# Interface mutations in an antibody Fv against a NifU N-terminal domain protein

Target, an FCB group NIF system FeS cluster assembly NifU N-terminal domain-containing protein: MWKYSSTLMDHFMNPRNSGQLPDPDGRSEVGSDQCGDAMTLDIQVDDRDRIVDIRFMTFGCAGAIAAASALTELARGRTLEEALTITNDQIIEYLGGMPEEKYHCSVMGHEALEGAIGDFRKKRERVRRHLEQVLENMPAQLKEDLGGEVPAVVNVHPSRVTLRSSAGDGDAAESLGRLLEGKVGRRVEVTLLR

Starting Fv: VH: QVQLQQSGPRLVRPSQTLSLTCAISGDSTSIKDYPWSWIRQSPSRGLEWLGRTFYDEFFFNYYAVSVKSRITVNPDTSRNQFTLQLNSVTPEDTALYYCARDSRSGGRGIAFGYWGQGTLVTVSS VL: QSALTQPASVSGSPGQSITISCTGTSSDVSGLSFVSWYQQHPDKAPKVLLYDVSKRPSGVSSRFSGSKSGNTASLTISGLQAEDQADYHCSSLASVGNLVFGGGTKLTVL

Predicted starting complex, target first:
């Protein structure tokens, strides 16, 4: 008796988005000691908080592989907030149904996605705090160029930072970008808001 | 407890098919109950996972990319065994071949807790 | 060229602690998922020491411990004994349904 839909079988035999990202913005590892299923999920996030790449690894059963394949297809291109609204029922529906004994596979997939997004958000908060410290200790000449005030951090994105400065101009934004890159260890574009 | 007994020829000519059998016995374990793998070991490559068979309504296989075009793993429920077939062998396929039982599918770790005794297969003319 | 790099050999004296590293060197194993460690004595099949980075199967001595930091997993053997002289292998999940081993480390007990 055939338990699996043709869509589920396709996603099991030809999983989408399998693998790892070399430097993920967020990563989670989830598993269940009761069923023995486990997975790793990686996300890459753009400056508009969209998931632009998503990869999973598992050594699990057909349900686990298919559920992760479906989840990553549903999440790709979505914002973090949109991706968090993906339900277990949506994963099962996307696959054309799933045996009840495999429903935990869609739950594990959803938990992995929440974990990866949470990991990204924790990393982003650490970067924000570090940037605030660097800005407080900027060279005096650069602070004078900004009207004597330390710019406020408005938003932190993977490749750019938005700061607020009433006196800053394009030259100041470039100087701030060089300062932050030198201290943070990665390229940072600066956008100044008034 | 569970024992994995290997059998098969120890000498294979280049371009032929290497074929090994792993018979499972002890504690009433069925081939359907666990995933089963073939792993080989050579001085130049160390341990190398080759492929895996597991049961989930049907038997499914995963194969290492390096051998995917040449490998077949065949489960046999009536004899409670599984076989390795590796086609078009070259001297680089000379290795000590093991069968192994994986931990239950998808555990938080991949652990090969039970191994066969090993079969040294030489590929030469 | 294994995707997991281990030192070729390490040595220690009885009673010492030693550590063997396992480092992911390709995009397939970056971040090291579900690391396991195996001990292999000459002419014997490997024996699992640790799985899921640090978990010990029943019957494995607490002298064996494991950890992971970034792209490197570590096996630590405390209270080194003569019978610990063996080869040690790490493994990690590489992709869906795919597994890789490190190149192995020969431990010599002096």
């Amino acid at each position: 008796m055939w338990k699996y839909s043709s869509t589920l079988m396709d996603h099991f035999m030809n999983p989408r988005n399998s693998g790892q990202l070399p430097d993920p913005d967020g990563r989670s590892e989830v598993g269940s000691d009761q069923c023995g299923d486990a997975m790793t999920l990686d996300i890459q996030v753009d400056d508009r908080d969209r998931i632009v790449d998503i990869r999973f690894m598992t050594f699990g059963c057909a349900g686990a592989i298919a559920a992760a394949s479906a989840l990553t297809e549903l999440a790709r291109g979505r914002t973090l907030e949109e991706a968090l609204t993906i339900t277990n029922d949506q994963i099962i529906e996307y696959l054309g149904g799933m045996p009840e004994e495999k429903y935990h596979c869609s739950v594990m997939g959803h938990e992995a996605l929440e974990g990866a997004i949470g990991d990204f958000r924790k990393k982003r908060e650490r970067v924000r705090r570090h940037l605030e410290q660097v800005l407080e200790n900027m060279p005096a000449q650069l602070k004078e160029d900004l009207g004597g005030e330390v710019p406020a951090v408005v938003n932190v994105h993977p490749s750019r930072v938005t700061l607020r400065s009433s006196a800053g101009d394009g030259d100041a934004a470039e100087s701030l970008g060089r300062l932050l890159e030198g201290k943070v260890g990665r390229r940072v574009e600066v956008t100044l808001l008034r | 407890q569970v024992q994995l007994q290997q059998s098969g020829p120890r000498l294979v000519r280049p371009s032929q098919t290497l074929s090994l059998t792993c018979a499972i016995s002890g504690d009433s374990t069925s081939i359907k109950d666990y995933p089963w793998s073939w792993i080989r070991q050579s001085p130049s490559r160390g341990l190398e996972w080759l492929g895996r068979t597991f049961y989930d309504e049907f038997f499914f296989n995963y194969y290492a990319v390096s051998v995917k075009s040449r490998i077949t793993v065949n489960p046999d429920t009536s004899r409670n065994q599984f076989t390795l077939q590796l086609n078009s062998v070259t001297p680089e396929d000379t290795a000590l071949y093991y069968c192994a039982r994986d931990s239950r599918s998808g555990g938080r770790g991949i652990a090969f807790g039970y191994w066969g005794q090993g079969t040294l297969v030489t590929v030469s003319s | 060229q294994s995707a997991l790099t281990q030192p070729a050999s390490v040595s220690g004296s009885p009673g010492q602690s030693i550590t063997i590293s396992c480092t992911g060197t390709s995009s397939d194993v970056s971040g090291l998922s579900f690391v396991s460690w195996y001990q292999q004595h000459p002419d014997k099949a490997p024996k699992v020491l640790l799985y899921d980075v640090s978990k010990r199967p029943s019957g494995v001595s607490s002298r064996f411990s494991g950890s992971k930091s970034g792209n490197t997993a570590s096996l630590t053997i405390s209270g080194l004994q003569a019978e610990d002289q063996a080869d040690y292998h790490c493994s990690s999940l590489a992709s869906v349904g795919n597994l890789v081993f490190g190149g192995g480390t020969k431990l010599t007990v002096l």

The site includes a hydrophobic stretch from F56 to F59, helix residues M9, F12 and I65, and polar flanks around Q20 and K102. Binder residues are marked HC (heavy chain) or LC (light chain), unmarked residues are the target's, and numbering is sequential along each chain. Initially, LC L93 and V96 rest on the hydrophobic stretch, HC F54, F60 and Y62 gather around the target's F12, and HC D56 pairs with K102.

All structures and binding outcomes here are predicted, not measured. Each variant is made from, and compared with, the best design so far, called the parent.

## HC R52→W with LC S27→N and V96→Y

The predicted interface with these mutations is likely worse than the parent's. In the parent, HC R52 lies against F59, LC S27 grazes Q20, and LC V96 nestles among S18, F56, M57, T58 and I65. Tyrosine may be too large there, but the variant yields no reliable pose to confirm this.

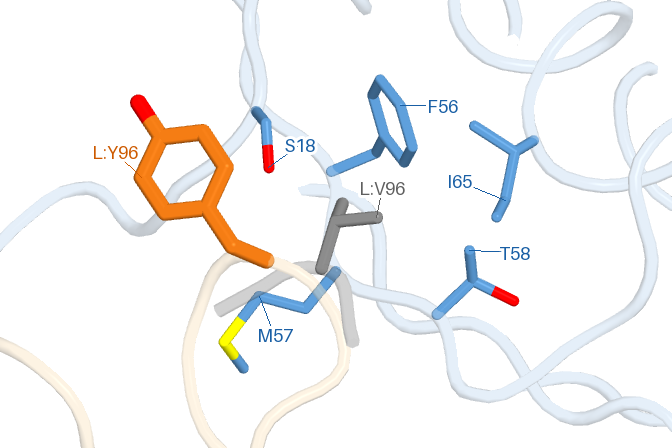
LC V96→Y, with the old side chain gray, the new one orange, and target S18, F56, M57, T58 and I65 blue. Each close-up shows one of several predicted models, with close polar atoms joined by dashes; the text follows the consensus of the predictions, so the two can differ.

## LC F34→H

LC F34→H is predicted to weaken binding. The phenylalanine rests on A38 and M39, which a smaller, more polar ring may cover less well in this parent. The variant cannot be placed with confidence.

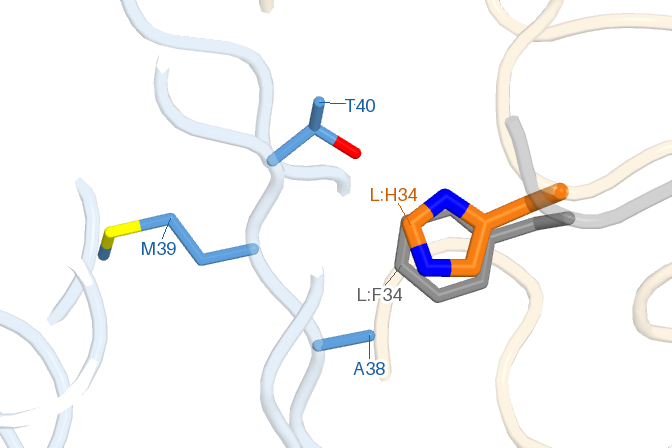
LC F34→H with target A38, M39 and T40.

## HC D102→M and G107→Y with LC V96→T

The computed consequence of these mutations for complex formation is a loss. In the parent, HC D102 brushes F59, HC G107 shares a backbone hydrogen bond with G36, and LC V96 occupies a largely nonpolar patch. Without a dependable pose, the cause remains open.

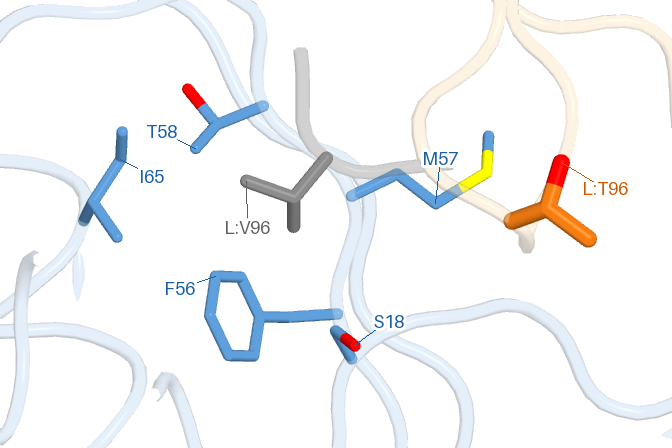
LC V96→T, laid onto the parent's pose, with target S18, F56, M57, T58 and I65.

## HC D56→I and I110→M with LC F34→L

For this binder, these mutations are expected to hinder binding. Isoleucine cannot reproduce the salt bridge from HC D56 to K102 or its hydrogen bond to Y4. Packing of HC I110 on F59 and LC F34 on A38 and M39 may also suffer, but the new geometry is uncertain.

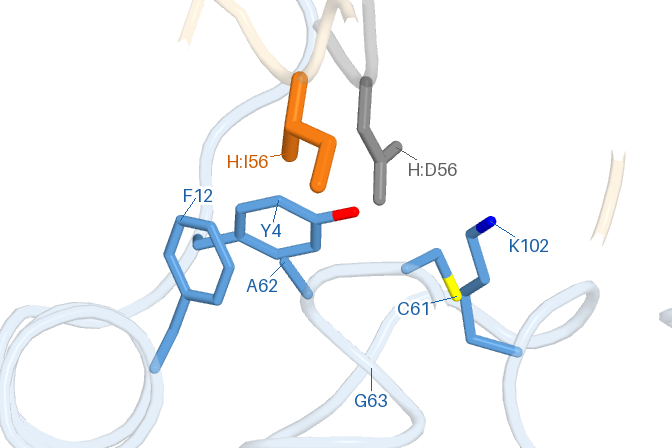
HC D56→I with target Y4, A62 and K102.

## HC F60→L and S105→N with LC K55→A

This variant roughly matches the parent in predicted affinity and is not kept. HC L60 retains the contact with F12 but loses M9, while HC F58 gains Y4, perhaps in compensation. Neither of the other mutated positions steadily touches the target, before or after.

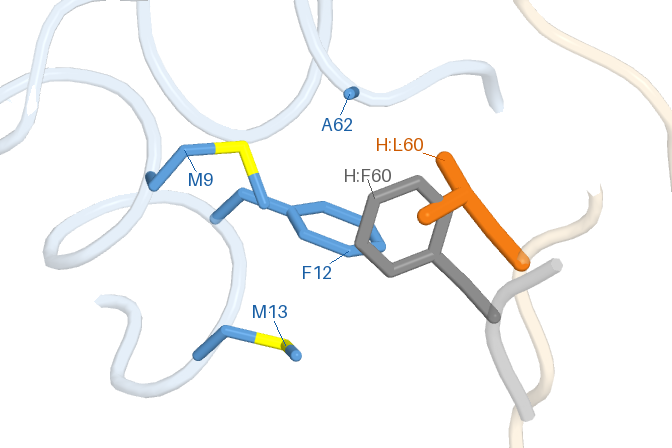
HC F60→L with target M9, F12, M13 and A62.

## HC F54→L, G107→L and I110→E

With these mutations, the modelled grip is about the same, and the parent stays. HC position 54 trades F12 for C61. HC L107 gives up the backbone bond to G36 but reaches F59, which HC E110 leaves, so one nonpolar contact may replace another.

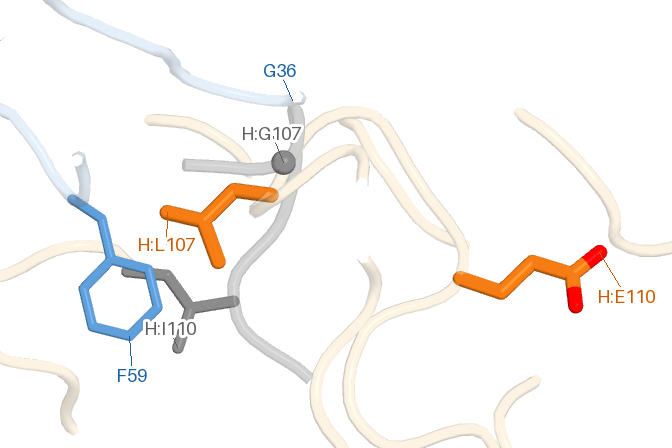
HC G107→L and I110→E with target G36 and F59.

## HC F54→Q

The predicted interface for HC F54→Q is likely better, and this variant becomes the parent. Glutamine leaves F12 and only skims G60 and C61. HC Y62 exchanges its F12 contact for a hydrogen bond to the G60 backbone, and LC V96 loses T58. The benefit may be indirect, with removal of the ring letting neighbours settle differently.

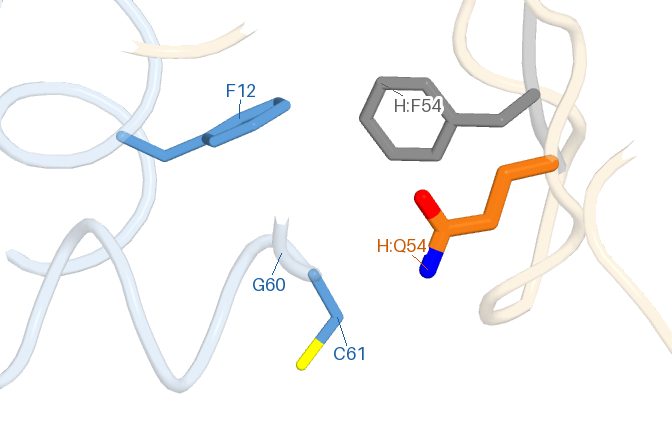
HC F54→Q with target F12, G60 and C61.

## HC D56→E with LC S27→M and V96→T

These mutations are predicted to weaken binding. HC E56 keeps the K102 salt bridge but trades Y4 for C61 and the A62 backbone, while LC M27 gains P22. LC T96 hydrogen-bonds to S18 and retains I65 but loses F56 and M57. The new contacts may not repay the lost aromatic packing.

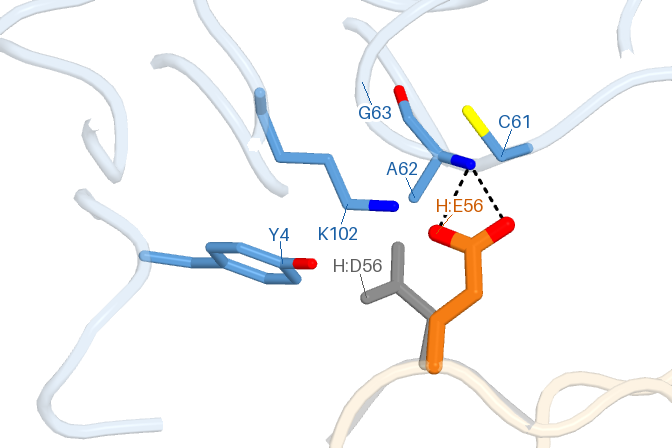
HC D56→E with target Y4, C61, A62 and K102.

## LC F34→H in the HC Q54 background

The computed effect of LC F34→H on complex formation is a loss. Histidine keeps the packing against E29, A38 and M39 and adds hydrogen bonds involving E29, V30 and M39. These contacts do not explain the result, although burying polar groups can cost more than their bonds return.

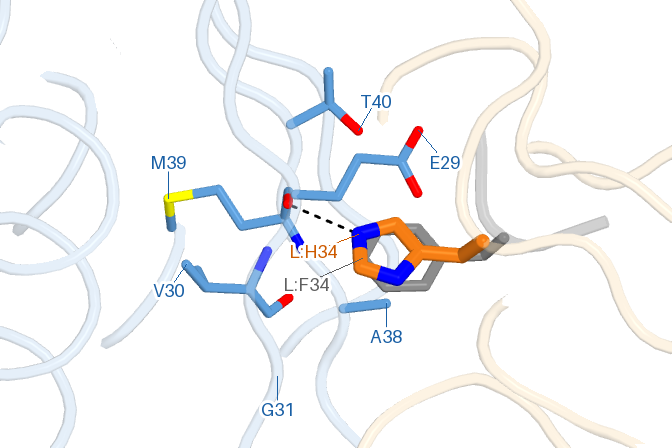
LC F34→H with target E29, V30, A38 and M39.

## HC F58→M and D102→M with LC N98→L

For this binder, the combination is expected to hinder binding. HC position 58 moves from M9 to W2, and LC position 98 loses a faint F59 contact. HC M102 presses against F59, while HC W49 loses that ring and HC R52 its bond to the F59 backbone. The methionine may displace better partners.

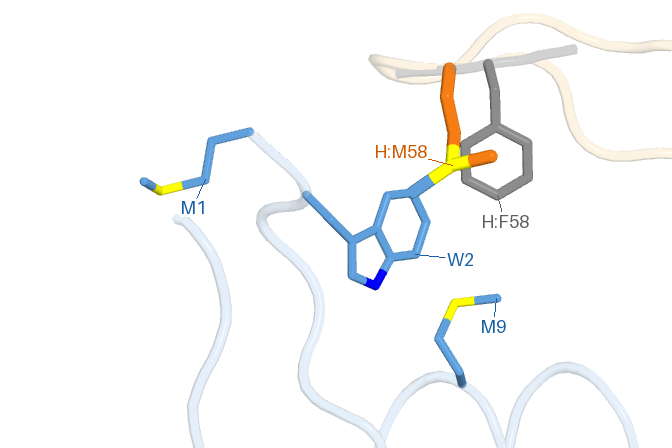
HC F58→M with target M1, W2 and M9.

## HC E57→Y, F60→N and G107→L

This variant shows a large loss in predicted affinity and has no trustworthy pose. In the parent, HC E57 lies near E101, HC F60 covers F12, and HC G107 grazes D33. Leucine was tolerated at HC 60 and 107 in earlier combinations, so suspicion falls on polar HC N60 or bulky HC Y57.

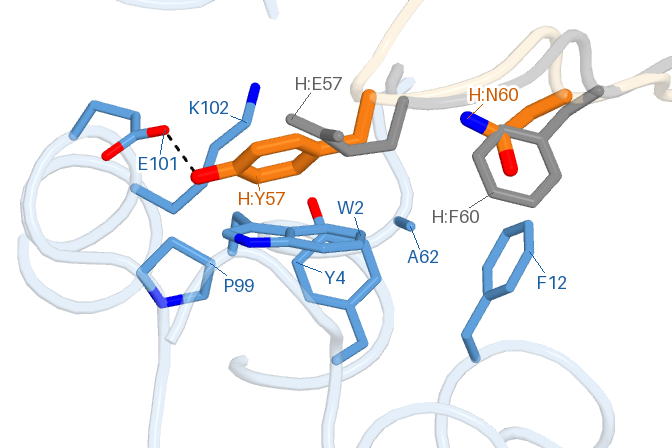
HC E57→Y and F60→N with target Y4, F12, E101 and K102.

## HC F58→Q and G107→Y with LC G97→N

With these mutations, the binder is modelled to grip better, and all three are carried forward. HC Q58 leaves M9 and brushes Y4, HC Y107 turns a glancing D33 contact into a backbone hydrogen bond, and LC N97 preserves the backbone bond to T58. HC R52 replaces HC Y62 in bonding to G60, and HC D56 now binds Y4 through its backbone. No single mutation can be credited.

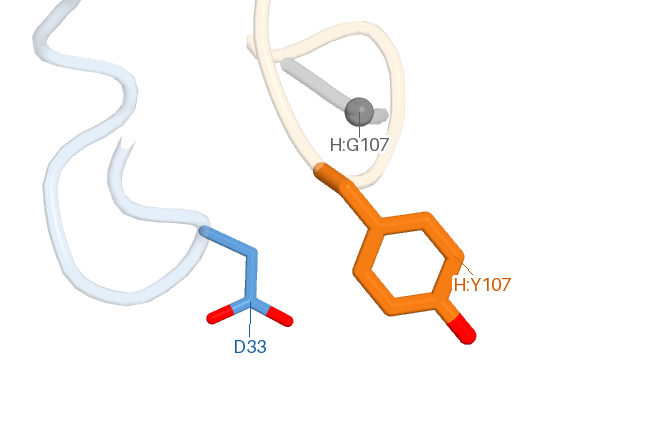
HC G107→Y with target D33.

## HC R52→K and E57→D with LC V96→A

The predicted interface for this variant is likely worse than the parent's. HC K52 still touches F59 but lacks arginine's hydrogen bonds to the F59 and G60 backbone. LC A96 keeps F56 but no longer reaches P15, T58 or I65, and HC D57 trades K3 for Y4. Lost backbone bonds and thinner packing are both plausible causes.

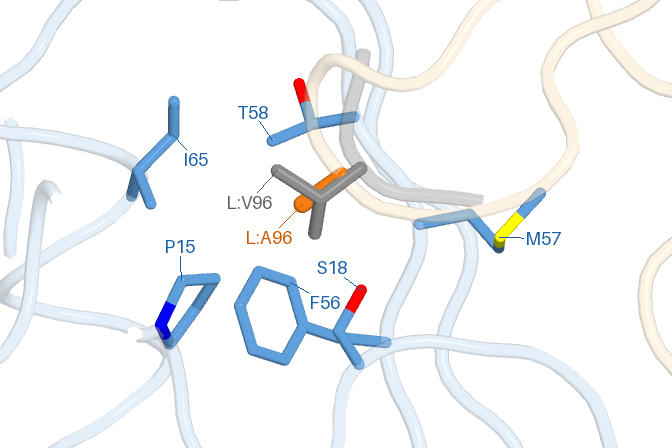
LC V96→A with target P15, S18, F56, T58 and I65.

## HC D102→V and Y107→G with LC L93→D

These mutations are predicted to weaken binding greatly. LC D93 gives up leucine's packing across M57, T58 and F59, and a charge probably suits that surface poorly. HC G107 also loses the D33 backbone bond, and HC V102 a marginal F59 contact, so the cost may be shared.

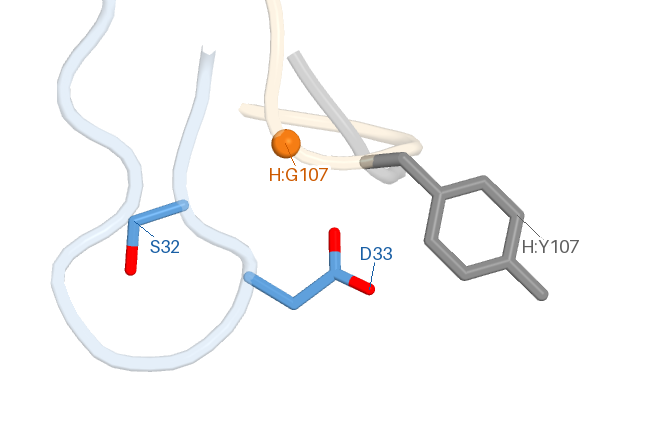
HC Y107→G with target S32 and D33.

## HC D56→W and N61→I with LC S33→T

For complex formation, the computed result of these mutations is a loss. HC W56 packs broadly, from Y4 to C105, but forfeits the K102 salt bridge, which may matter more. HC I61 loses a slight F12 contact, LC T33 touches T40 without the former hydrogen bond, and LC S30 loses its bonds to Q20.

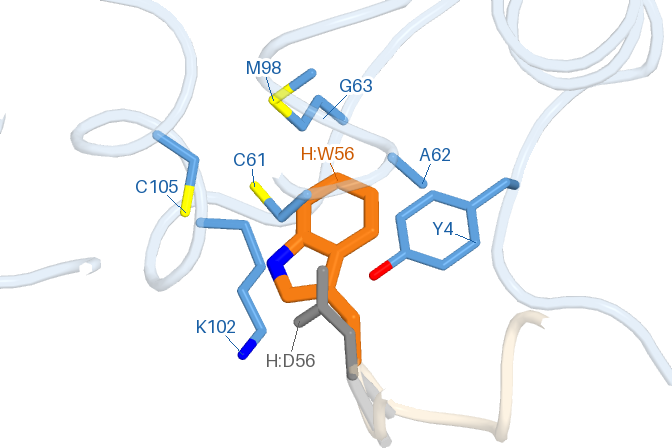
HC D56→W with target Y4, A62, G63, K102 and C105.

## HC E57→D and S103→L with LC F34→H

For this binder, these mutations are expected to help binding, and all are kept. HC D57 retains the K3 salt bridge and adds packing and a hydrogen bond with Y4, though it remains near the like-charged E101. HC position 103 has no steady contact before or after. LC H34 keeps A38 but loses E29 and M39, while LC S30 gains bonds to R27. Both HC D57 and LC H34 appeared in poorer variants, so the gain probably depends on context.

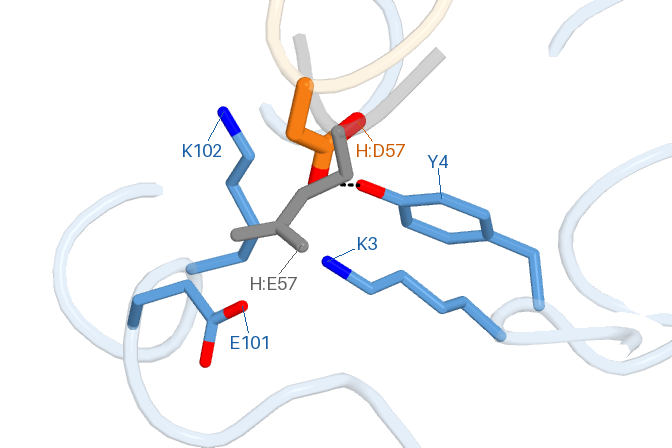
HC E57→D with target K3, Y4, E101 and K102.

## HC D57→L with LC S26→I and S95→R

This variant shows a large drop in predicted affinity. HC L57 abandons the bonds to K3 and Y4 for packing against P99 and K102. LC I26 loses a light P22 contact, and LC R95 leaves S18 to skim M57, T58 and F59. The pose shifts, and HC W49 loses F59 while HC R52 loses its bonds to F59 and G60, suggesting that peripheral changes can unseat the centre.

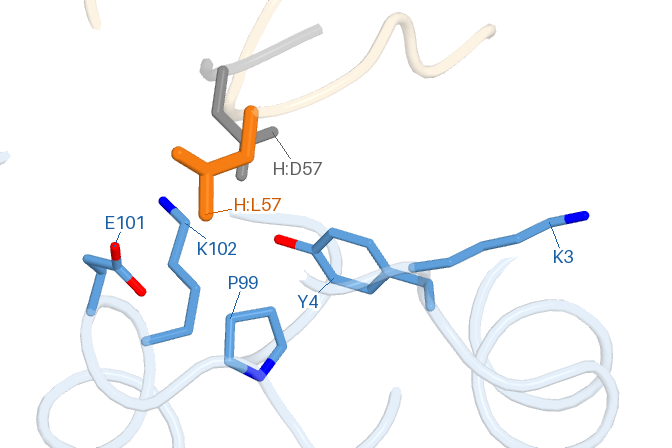
HC D57→L with target K3, Y4, P99, E101 and K102.

## The resulting design and the target's preferences

Best design overall: VH: QVQLQQSGPRLVRPSQTLSLTCAISGDSTSIKDYPWSWIRQSPSRGLEWLGRTQYDDQFFNYYAVSVKSRITVNPDTSRNQFTLQLNSVTPEDTALYYCARDLRSGYRGIAFGYWGQGTLVTVSS VL: QSALTQPASVSGSPGQSITISCTGTSSDVSGLSHVSWYQQHPDKAPKVLLYDVSKRPSGVSSRFSGSKSGNTASLTISGLQAEDQADYHCSSLASVNNLVFGGGTKLTVL

It carries HC F54→Q, E57→D, F58→Q, S103→L and G107→Y with LC F34→H and G97→N. Its predicted binding is far better than the starting design's, and its interface is modelled with confidence.

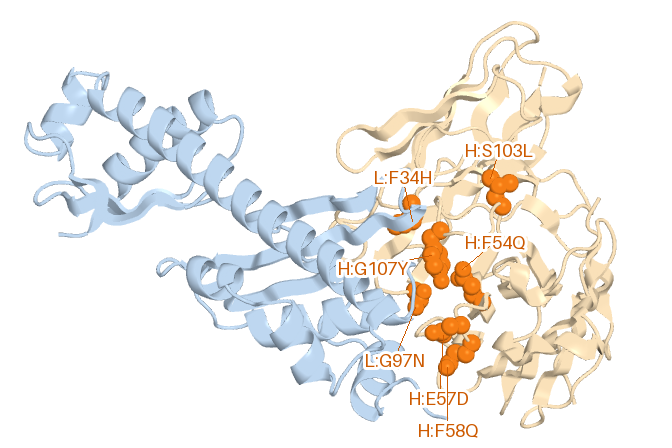
The final complex, with the target pale blue, the binder pale orange, and side chains that differ from the start as orange spheres.

The predictions favor a hydrophobic centre, with LC L93 and V96 covering the target's F56 to F59 stretch and I65, and HC W49, R52 and I110 surrounding its F59. Arginine at HC 52 also bonds to the target backbone, as does the main chain of LC 97. Against F12, they favor nonpolar packing from HC 60 and 62, yet prefer glutamine to phenylalanine at HC 54, the only gain isolated to one mutation.

At the edges, they favor short acidic side chains at HC 56 and 57, facing K102, K3 and Y4, and retain LC S30 for hydrogen bonds to Q20 and R27. HC Q58, L103 and Y107 and LC H34 and N97 are supported only in combination, and LC H34 alone is unfavorable in both backgrounds tried.

Judging from grouped mutations, the changes to avoid are a charge at LC 93, a larger, smaller or more polar residue at LC 96, replacement of HC R52, and loss of the acid at HC 56 or 57. Added contacts do not by themselves improve predicted binding, especially when they come at the expense of these interactions.